The target is a RelE/ParE family toxin from a type II toxin-antitoxin system of the DPANN archaea. The site, approached here by a nanobody, is a helical face and adjoining strand near the toxin's N-terminus. All structures and binding effects are computed, not measured, and may be mistaken.

Target sequence: MSYQLKWSNLALESLEKLPFEIAERILKKLDQVKENPKHFIEGLVGLDFKKVRVGDYRVLVDLLENEKIIAIRDLGHRKNIYKKYKTD

Starting nanobody: QVKLEESGGGLVQAGGSLRLSCAASGSNSNPNIMGWFRQAPGKEREFVADILVKFGTTYYADSVKGRFTIYRDNYKNTVYLQMNSLKPEDTAVYYCNAADARLGIEYWGQGTQVTVSS

Predicted starting complex, target first:
Amino acid sequence: MSYQLKWSNLALESLEKLPFEIAERILKKLDQVKENPKHFIEGLVGLDFKKVRVGDYRVLVDLLENEKIIAIRDLGHRKNIYKKYKTD
Amino acid sequence: QVKLEESGGGLVQAGGSLRLSCAASGSNSNPNIMGWFRQAPGKEREFVADILVKFGTTYYADSVKGRFTIYRDNYKNTVYLQMNSLKPEDTAVYYCNAADARLGIEYWGQGTQVTVSS
Repeated sequence: MSYQLKWSNLALESLEKLPFEIAERILKKLDQVKENPKHFIEGLVGLDFKKVRVGDYRVLVDLLENEKIIAIRDLGHRKNIYKKYKTD
Repeated sequence: QVKLEESGGGLVQAGGSLRLSCAASGSNSNPNIMGWFRQAPGKEREFVADILVKFGTTYYADSVKGRFTIYRDNYKNTVYLQMNSLKPEDTAVYYCNAADARLGIEYWGQGTQVTVSS
């Protein structure tokens, strides 16, 4: 049984700001992820959410295993995406 | 300011087909995502399908994959749900849903009844 993807407003805004070809790569990767999330979804040290890697981009997610939902919280380039979530 | 109007519901025998339409109207309507949810009596509203408007990417609930197709009219803010191989368990009120992520606004239609007899 595949997972349902749930897009936050922030994640949709971020996706629409990307070059079209990069956005399509992210969308295609997420189609793979929802069929086998534990294979693709990685934890993050010091953060409550998890990530999916797509080239130089990162998709930040919550994995809700009981509900079979992948909640897409945000996405962006690896150099920038974590800056707004660091609390050091 | 955006209004969603569903149509195409009705009574159909099992194995039959229906096409639901959802027209978005109102000044400057520009949703990012449009889709369908359904609610059967005594059950929670459940996701059926949606489409990312800019990219054309579609998502389906497992229970409808291969039987339902969501698509959009490029010249109108209208989204369609083609429902084939209908089963009695597809009986529900179907709600059109749209979201505008830039404004943080979500819209719902009034619903259209689909009844599938055995």

Numbering is sequential along each chain, without an antibody scheme. Every edit is made in the binder, on the best design so far.

The first variant, F55N, replaces a CDR2 ring that lies against target Leu15, Glu16, Phe20, Ala23 and Leu27. It is predicted to be a weaker hit than the start. No reliable pose emerges, and a small polar amide probably cannot cover this mostly hydrophobic patch.

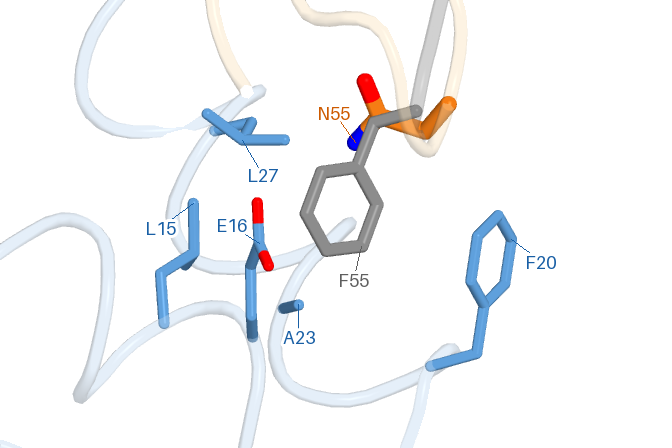
F55N on the earlier pose, old side chain gray and new orange, with target Leu15, Glu16, Phe20, Ala23 and Leu27 blue. Each close-up shows one of several predicted models, with close polar atoms joined by dashes; only those that persist from model to model count as bonds in the text.

A101G/G104Y alters CDR3, where Ala101 rests on target Asn9 and Leu12 and Gly104 grazes Asn9. The variant is expected to lose affinity. Its placement is uncertain, and either the lost methyl or the added ring could be responsible.

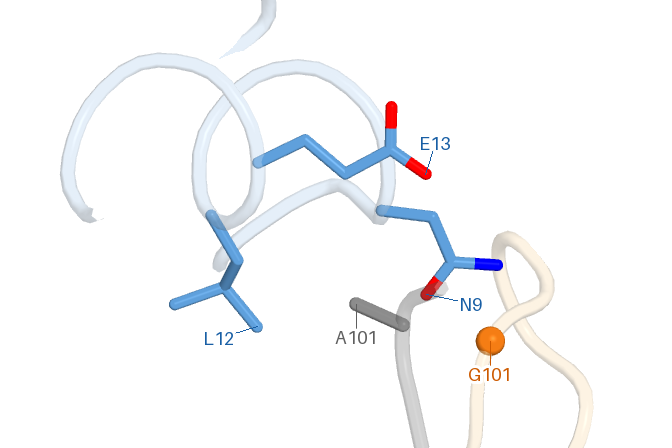
A101G on the earlier pose, beside target Asn9, Leu12 and Glu13.

T57V/A101P changes the same alanine along with CDR2 Thr57, which just reaches target Leu27. The pair appears to impair predicted binding, leaving no dependable pose. Proline may constrain CDR3 awkwardly, but its effect cannot be separated from the valine's.

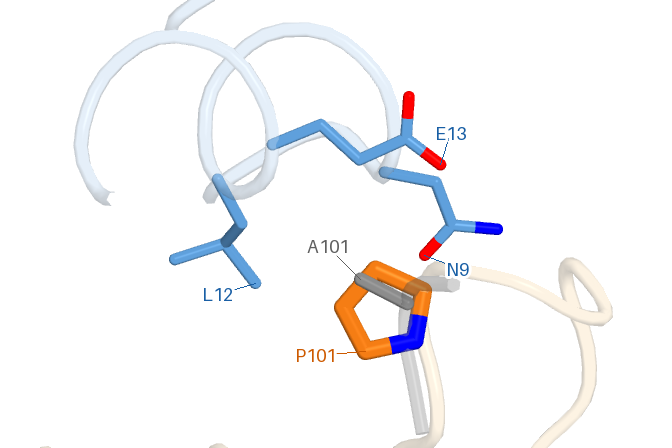
A101P on the earlier pose, near target Asn9, Leu12 and Glu13.

Y59L/G104N replaces CDR2 Tyr59, which lies on Leu5 of the target strand, and the glycine near target Asn9. This binder is modelled as a weaker hit than the start. Its contacts are unresolved, though losing the ring against the strand is one plausible cost.

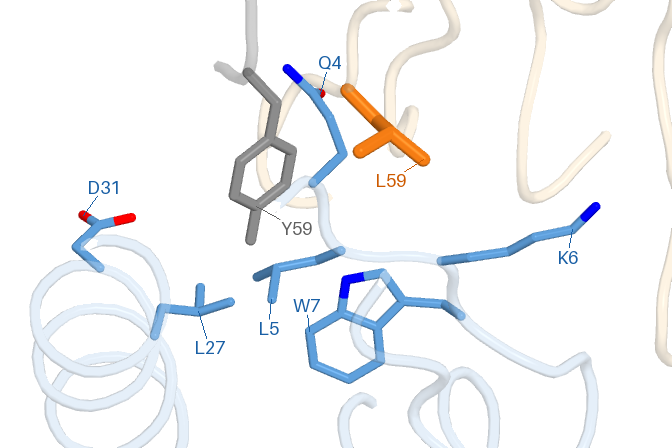
Y59L with target Gln4, Leu5, Trp7, Leu27 and Asp31.

I33F enlarges a CDR1 residue that only brushes target Leu12. The variant is predicted to lose affinity. It cannot be placed with confidence, and the rigid ring may be too bulky for the space.

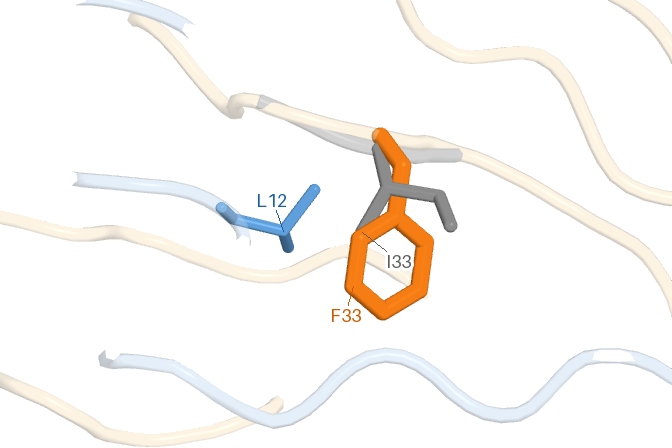
I33F on the earlier pose, next to target Leu12.

F55L/A101D changes both the ring on the hydrophobic patch and the alanine against target Asn9 and Leu12. In the model, this appears to impair binding, and no clear pose results. Leucine may cover less of the patch, or aspartate may sit badly near target Leu12 and Glu13.

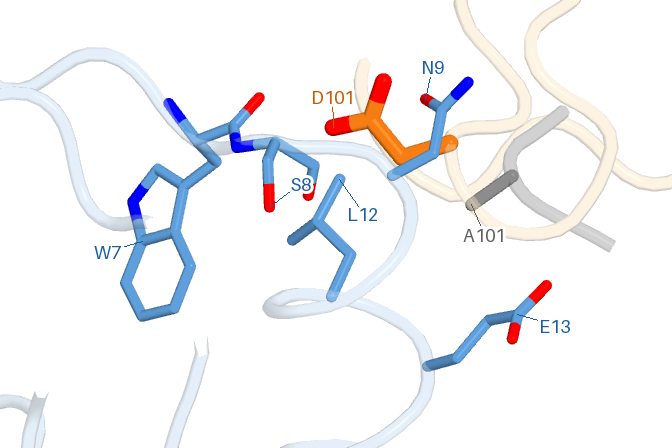
A101D on the earlier pose, with target Trp7, Asn9, Leu12 and Glu13.

N32L removes a CDR1 amide that touches and hydrogen-bonds to target Glu16. The prediction is a weaker hit, so the starting design still stands. The new geometry is uncertain, but leucine's side chain cannot hydrogen-bond, which likely matters beside a carboxylate.

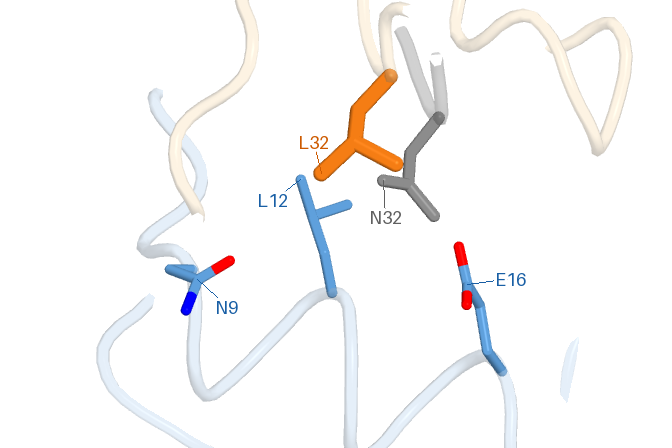
N32L with target Asn9, Leu12 and Glu16.

I33L/A101G reshapes the residue brushing target Leu12 and removes the methyl resting on Asn9 and Leu12. The variant is expected to gain a great deal of affinity, and both edits are carried forward. Leu33 now packs against target Leu12, while Gly101 only skims Asn9 and Glu13. Elsewhere, binder Asn32 reaches target Leu12, binder Tyr59 meets target Lys34, and the backbone of binder Arg102 hydrogen-bonds to target Glu13. Leucine's branching may fit better than isoleucine's, and glycine may let CDR3 settle differently, but this pair alone cannot apportion the credit.

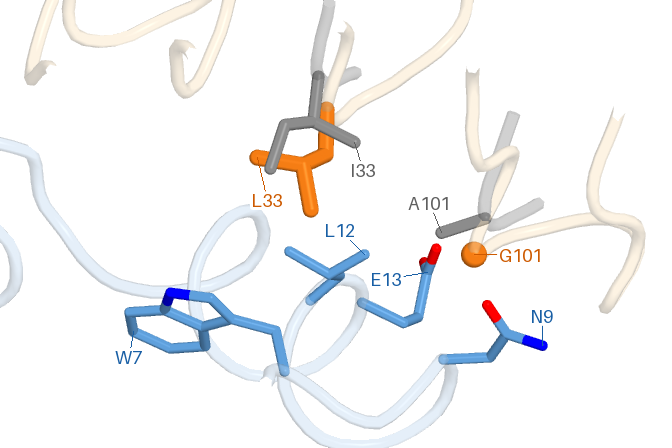
I33L/A101G with target Trp7, Asn9, Leu12 and Glu13.

Y59K/G101S replaces the tyrosine now touching target Leu5 and Lys34, and the glycine beside target Asn9 and Glu13. It appears to impair computed binding severely, with no trustworthy pose. A lysine near target Lys34 could be repelled, although the serine may also contribute.

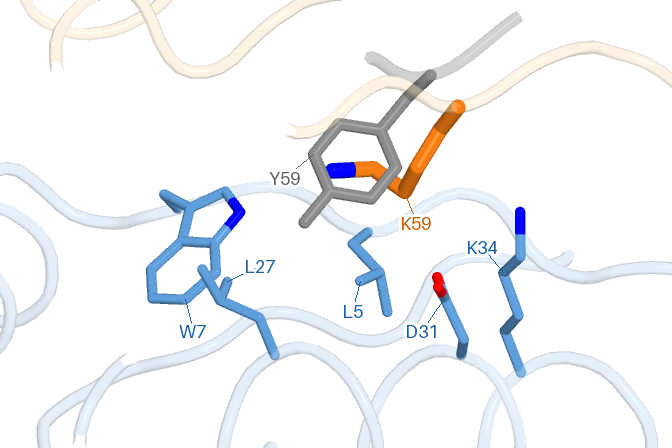
Y59K with target Leu5, Trp7, Leu27, Asp31 and Lys34.

A99R lengthens a CDR3 residue that scarcely reaches target Asn9 and Leu12. This binder is predicted to be a much stronger hit and becomes the best design so far. Arg99 hydrogen-bonds to the target's Trp7 backbone and to Asn9, and lies against Leu12. It probably bridges a gap that alanine leaves open, offering both an aliphatic stem and a polar tip.

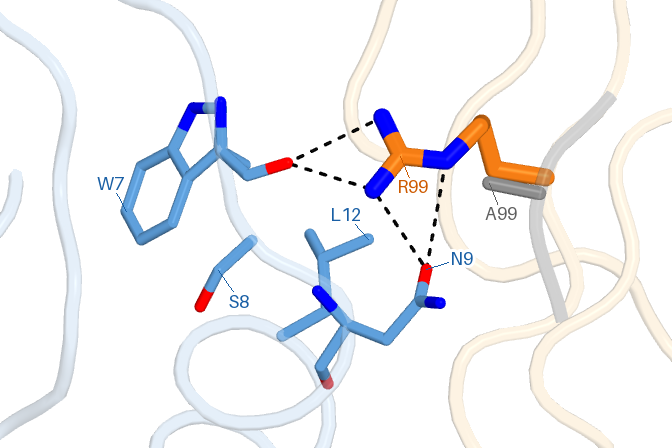
A99R with target Trp7, Ser8, Asn9 and Leu12.

Y59F/G101R takes the hydroxyl from the tyrosine on target Leu5 and puts arginine where glycine grazes target Asn9. The variant is expected to lose much of its affinity, and its pose is unsettled. Crowding or repulsion near binder Arg99 is plausible, but the missing hydroxyl could matter too.

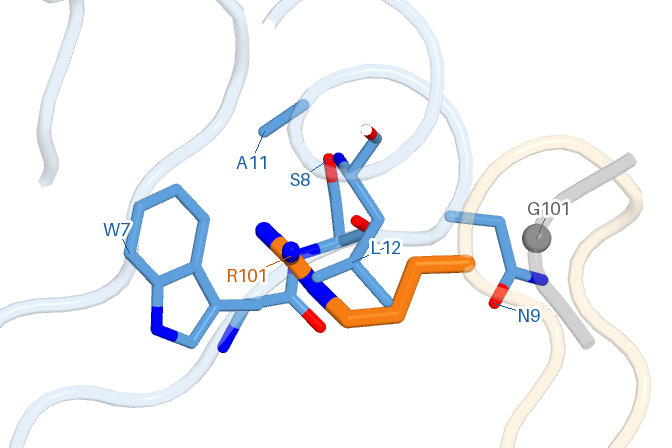
G101R on the earlier pose, with target Trp7, Ser8, Asn9 and Leu12.

L33I/G104F restores isoleucine where Leu33 now lightly touches target Trp7 and Leu12, and adds a ring at the glycine near target Asn9. The pair appears to impair modelled binding sharply, with no convincing placement. That would fit a preference for leucine at 33, for glycine at 104, or both.

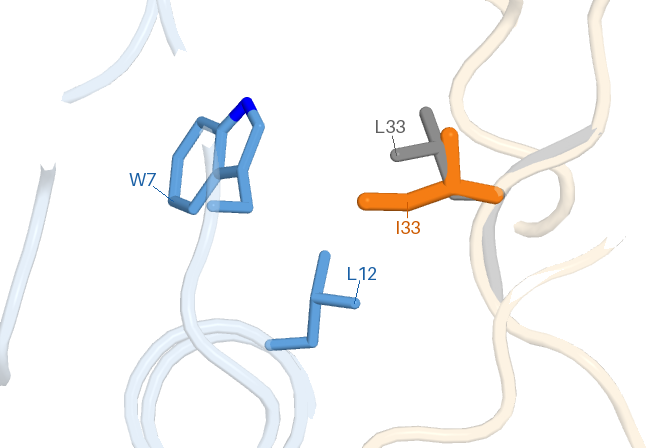
L33I on the earlier pose, beside target Trp7 and Leu12.

F55Y/Y59F adds a hydroxyl to the ring on the hydrophobic patch and removes one from the ring on target Leu5. The computed result is a far weaker hit than the best design so far. Tyr55 hydrogen-bonds to the target's Leu15 backbone and keeps the patch contacts except Glu16, while Phe59 stays on Leu5. These modest contact changes do not explain so large a loss.

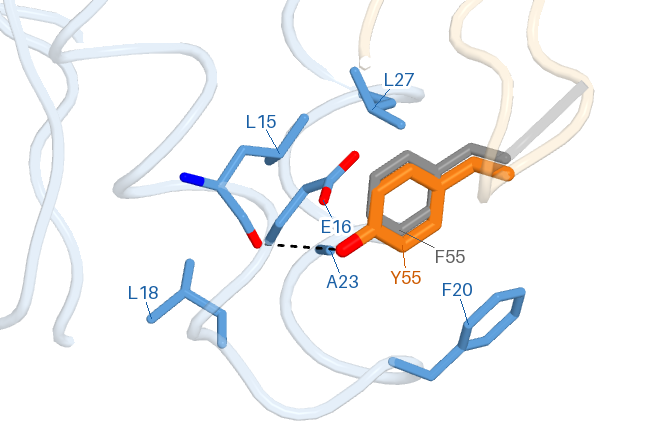
F55Y with target Leu15, Glu16, Phe20, Ala23 and Leu27.

R99M replaces the arginine that bonds to target Trp7 and Asn9 and leans on Leu12. The variant is predicted to keep about the same affinity, and Arg99 is retained. Methionine gives up the hydrogen bonds but contacts target Ser8, Asn9 and Leu12, while binder Leu33 settles against target Trp7. Filling this space therefore seems to matter more than carrying a charge.

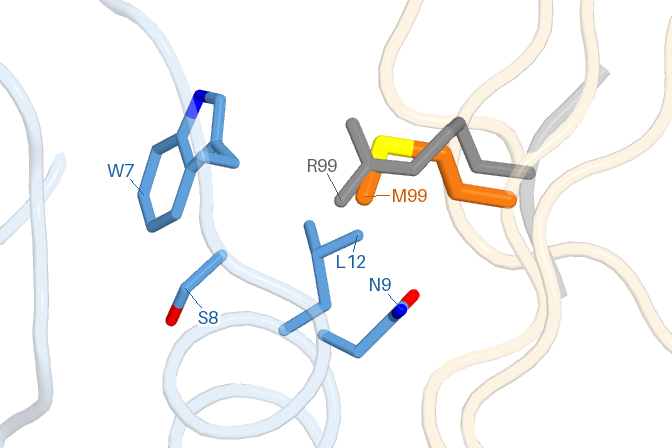
R99M with target Trp7, Ser8, Asn9 and Leu12.

K54E reverses the charge of a CDR2 lysine that lies against target Glu16 and hydrogen-bonds to its backbone. It appears to impair predicted binding greatly. The nanobody adopts a different pose, with Glu54 touching target Ser8 and Asn9 and hydrogen-bonding to the latter's backbone and side chain. Repulsion from Glu16 probably disfavors the original arrangement.

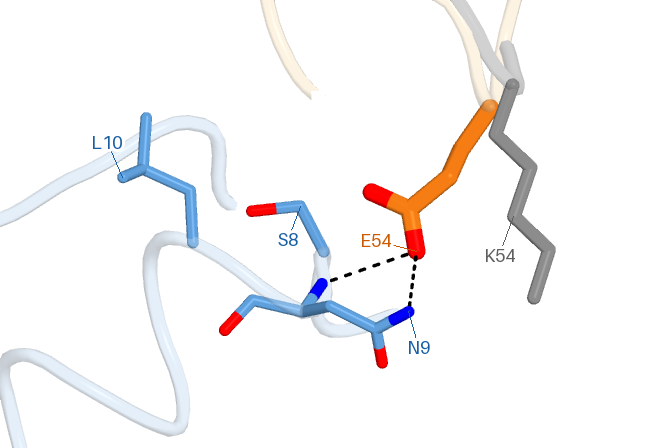
K54E with the old binder laid onto the new pose, near target Ser8, Asn9 and Leu10.

G101A returns a methyl to the glycine that skims target Asn9. This binder is predicted to be a stronger hit, and the edit is kept. Ala101 again sits against target Asn9 and Leu12, likely adding snug packing and perhaps steadying the loop. This suggests that leucine drove the earlier I33L/A101G gain, though the arrival of Arg99 may have changed what position 101 prefers.

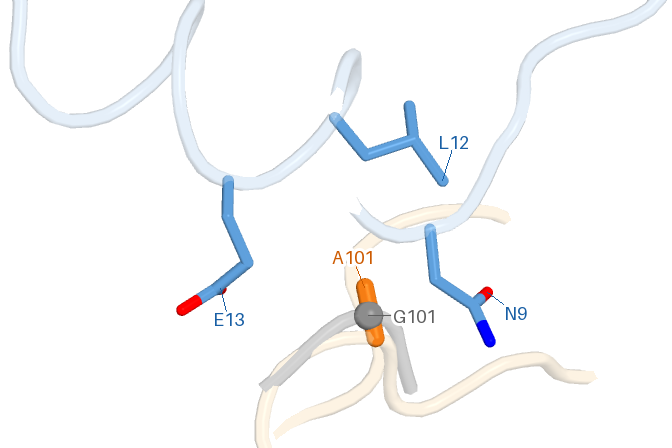
G101A with target Asn9, Leu12 and Glu13.

That variant is the best overall. It differs from the start only by I33L/A99R and is predicted to bind far better, with a confidently modelled interface.

Final nanobody: QVKLEESGGGLVQAGGSLRLSCAASGSNSNPNLMGWFRQAPGKEREFVADILVKFGTTYYADSVKGRFTIYRDNYKNTVYLQMNSLKPEDTAVYYCNARDARLGIEYWGQGTQVTVSS

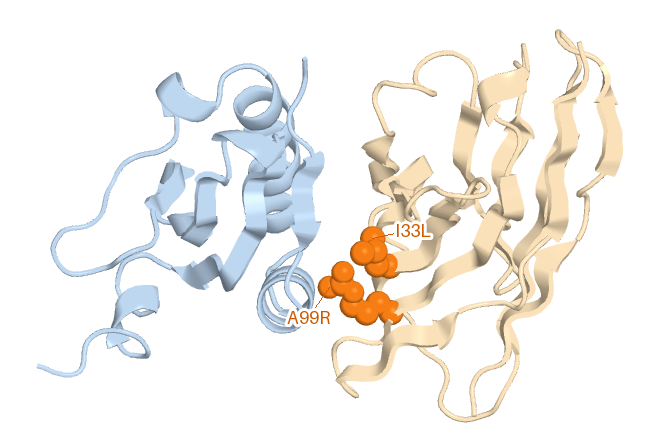
The final complex, target pale blue and binder pale orange, with the I33L/A99R side chains as orange spheres.

For this target, the predictions favor a binder that surrounds target Leu12 and Asn9 with well-sized side chains: leucine at 33, a long residue such as arginine or methionine at 99, and alanine at 101. They also favor keeping binder Phe55 on the hydrophobic patch around target Leu15, Phe20, Ala23 and Leu27, and binder Asn32 and Lys54 as hydrogen-bonding partners for target Glu16.

They argue against a small polar residue at binder position 55, phenylalanine at 33, leucine at 32 and an acid at 54. Tyr59 and Gly104 seem best left alone, and proline or charged residues best kept out of 101, although that evidence comes only from paired edits.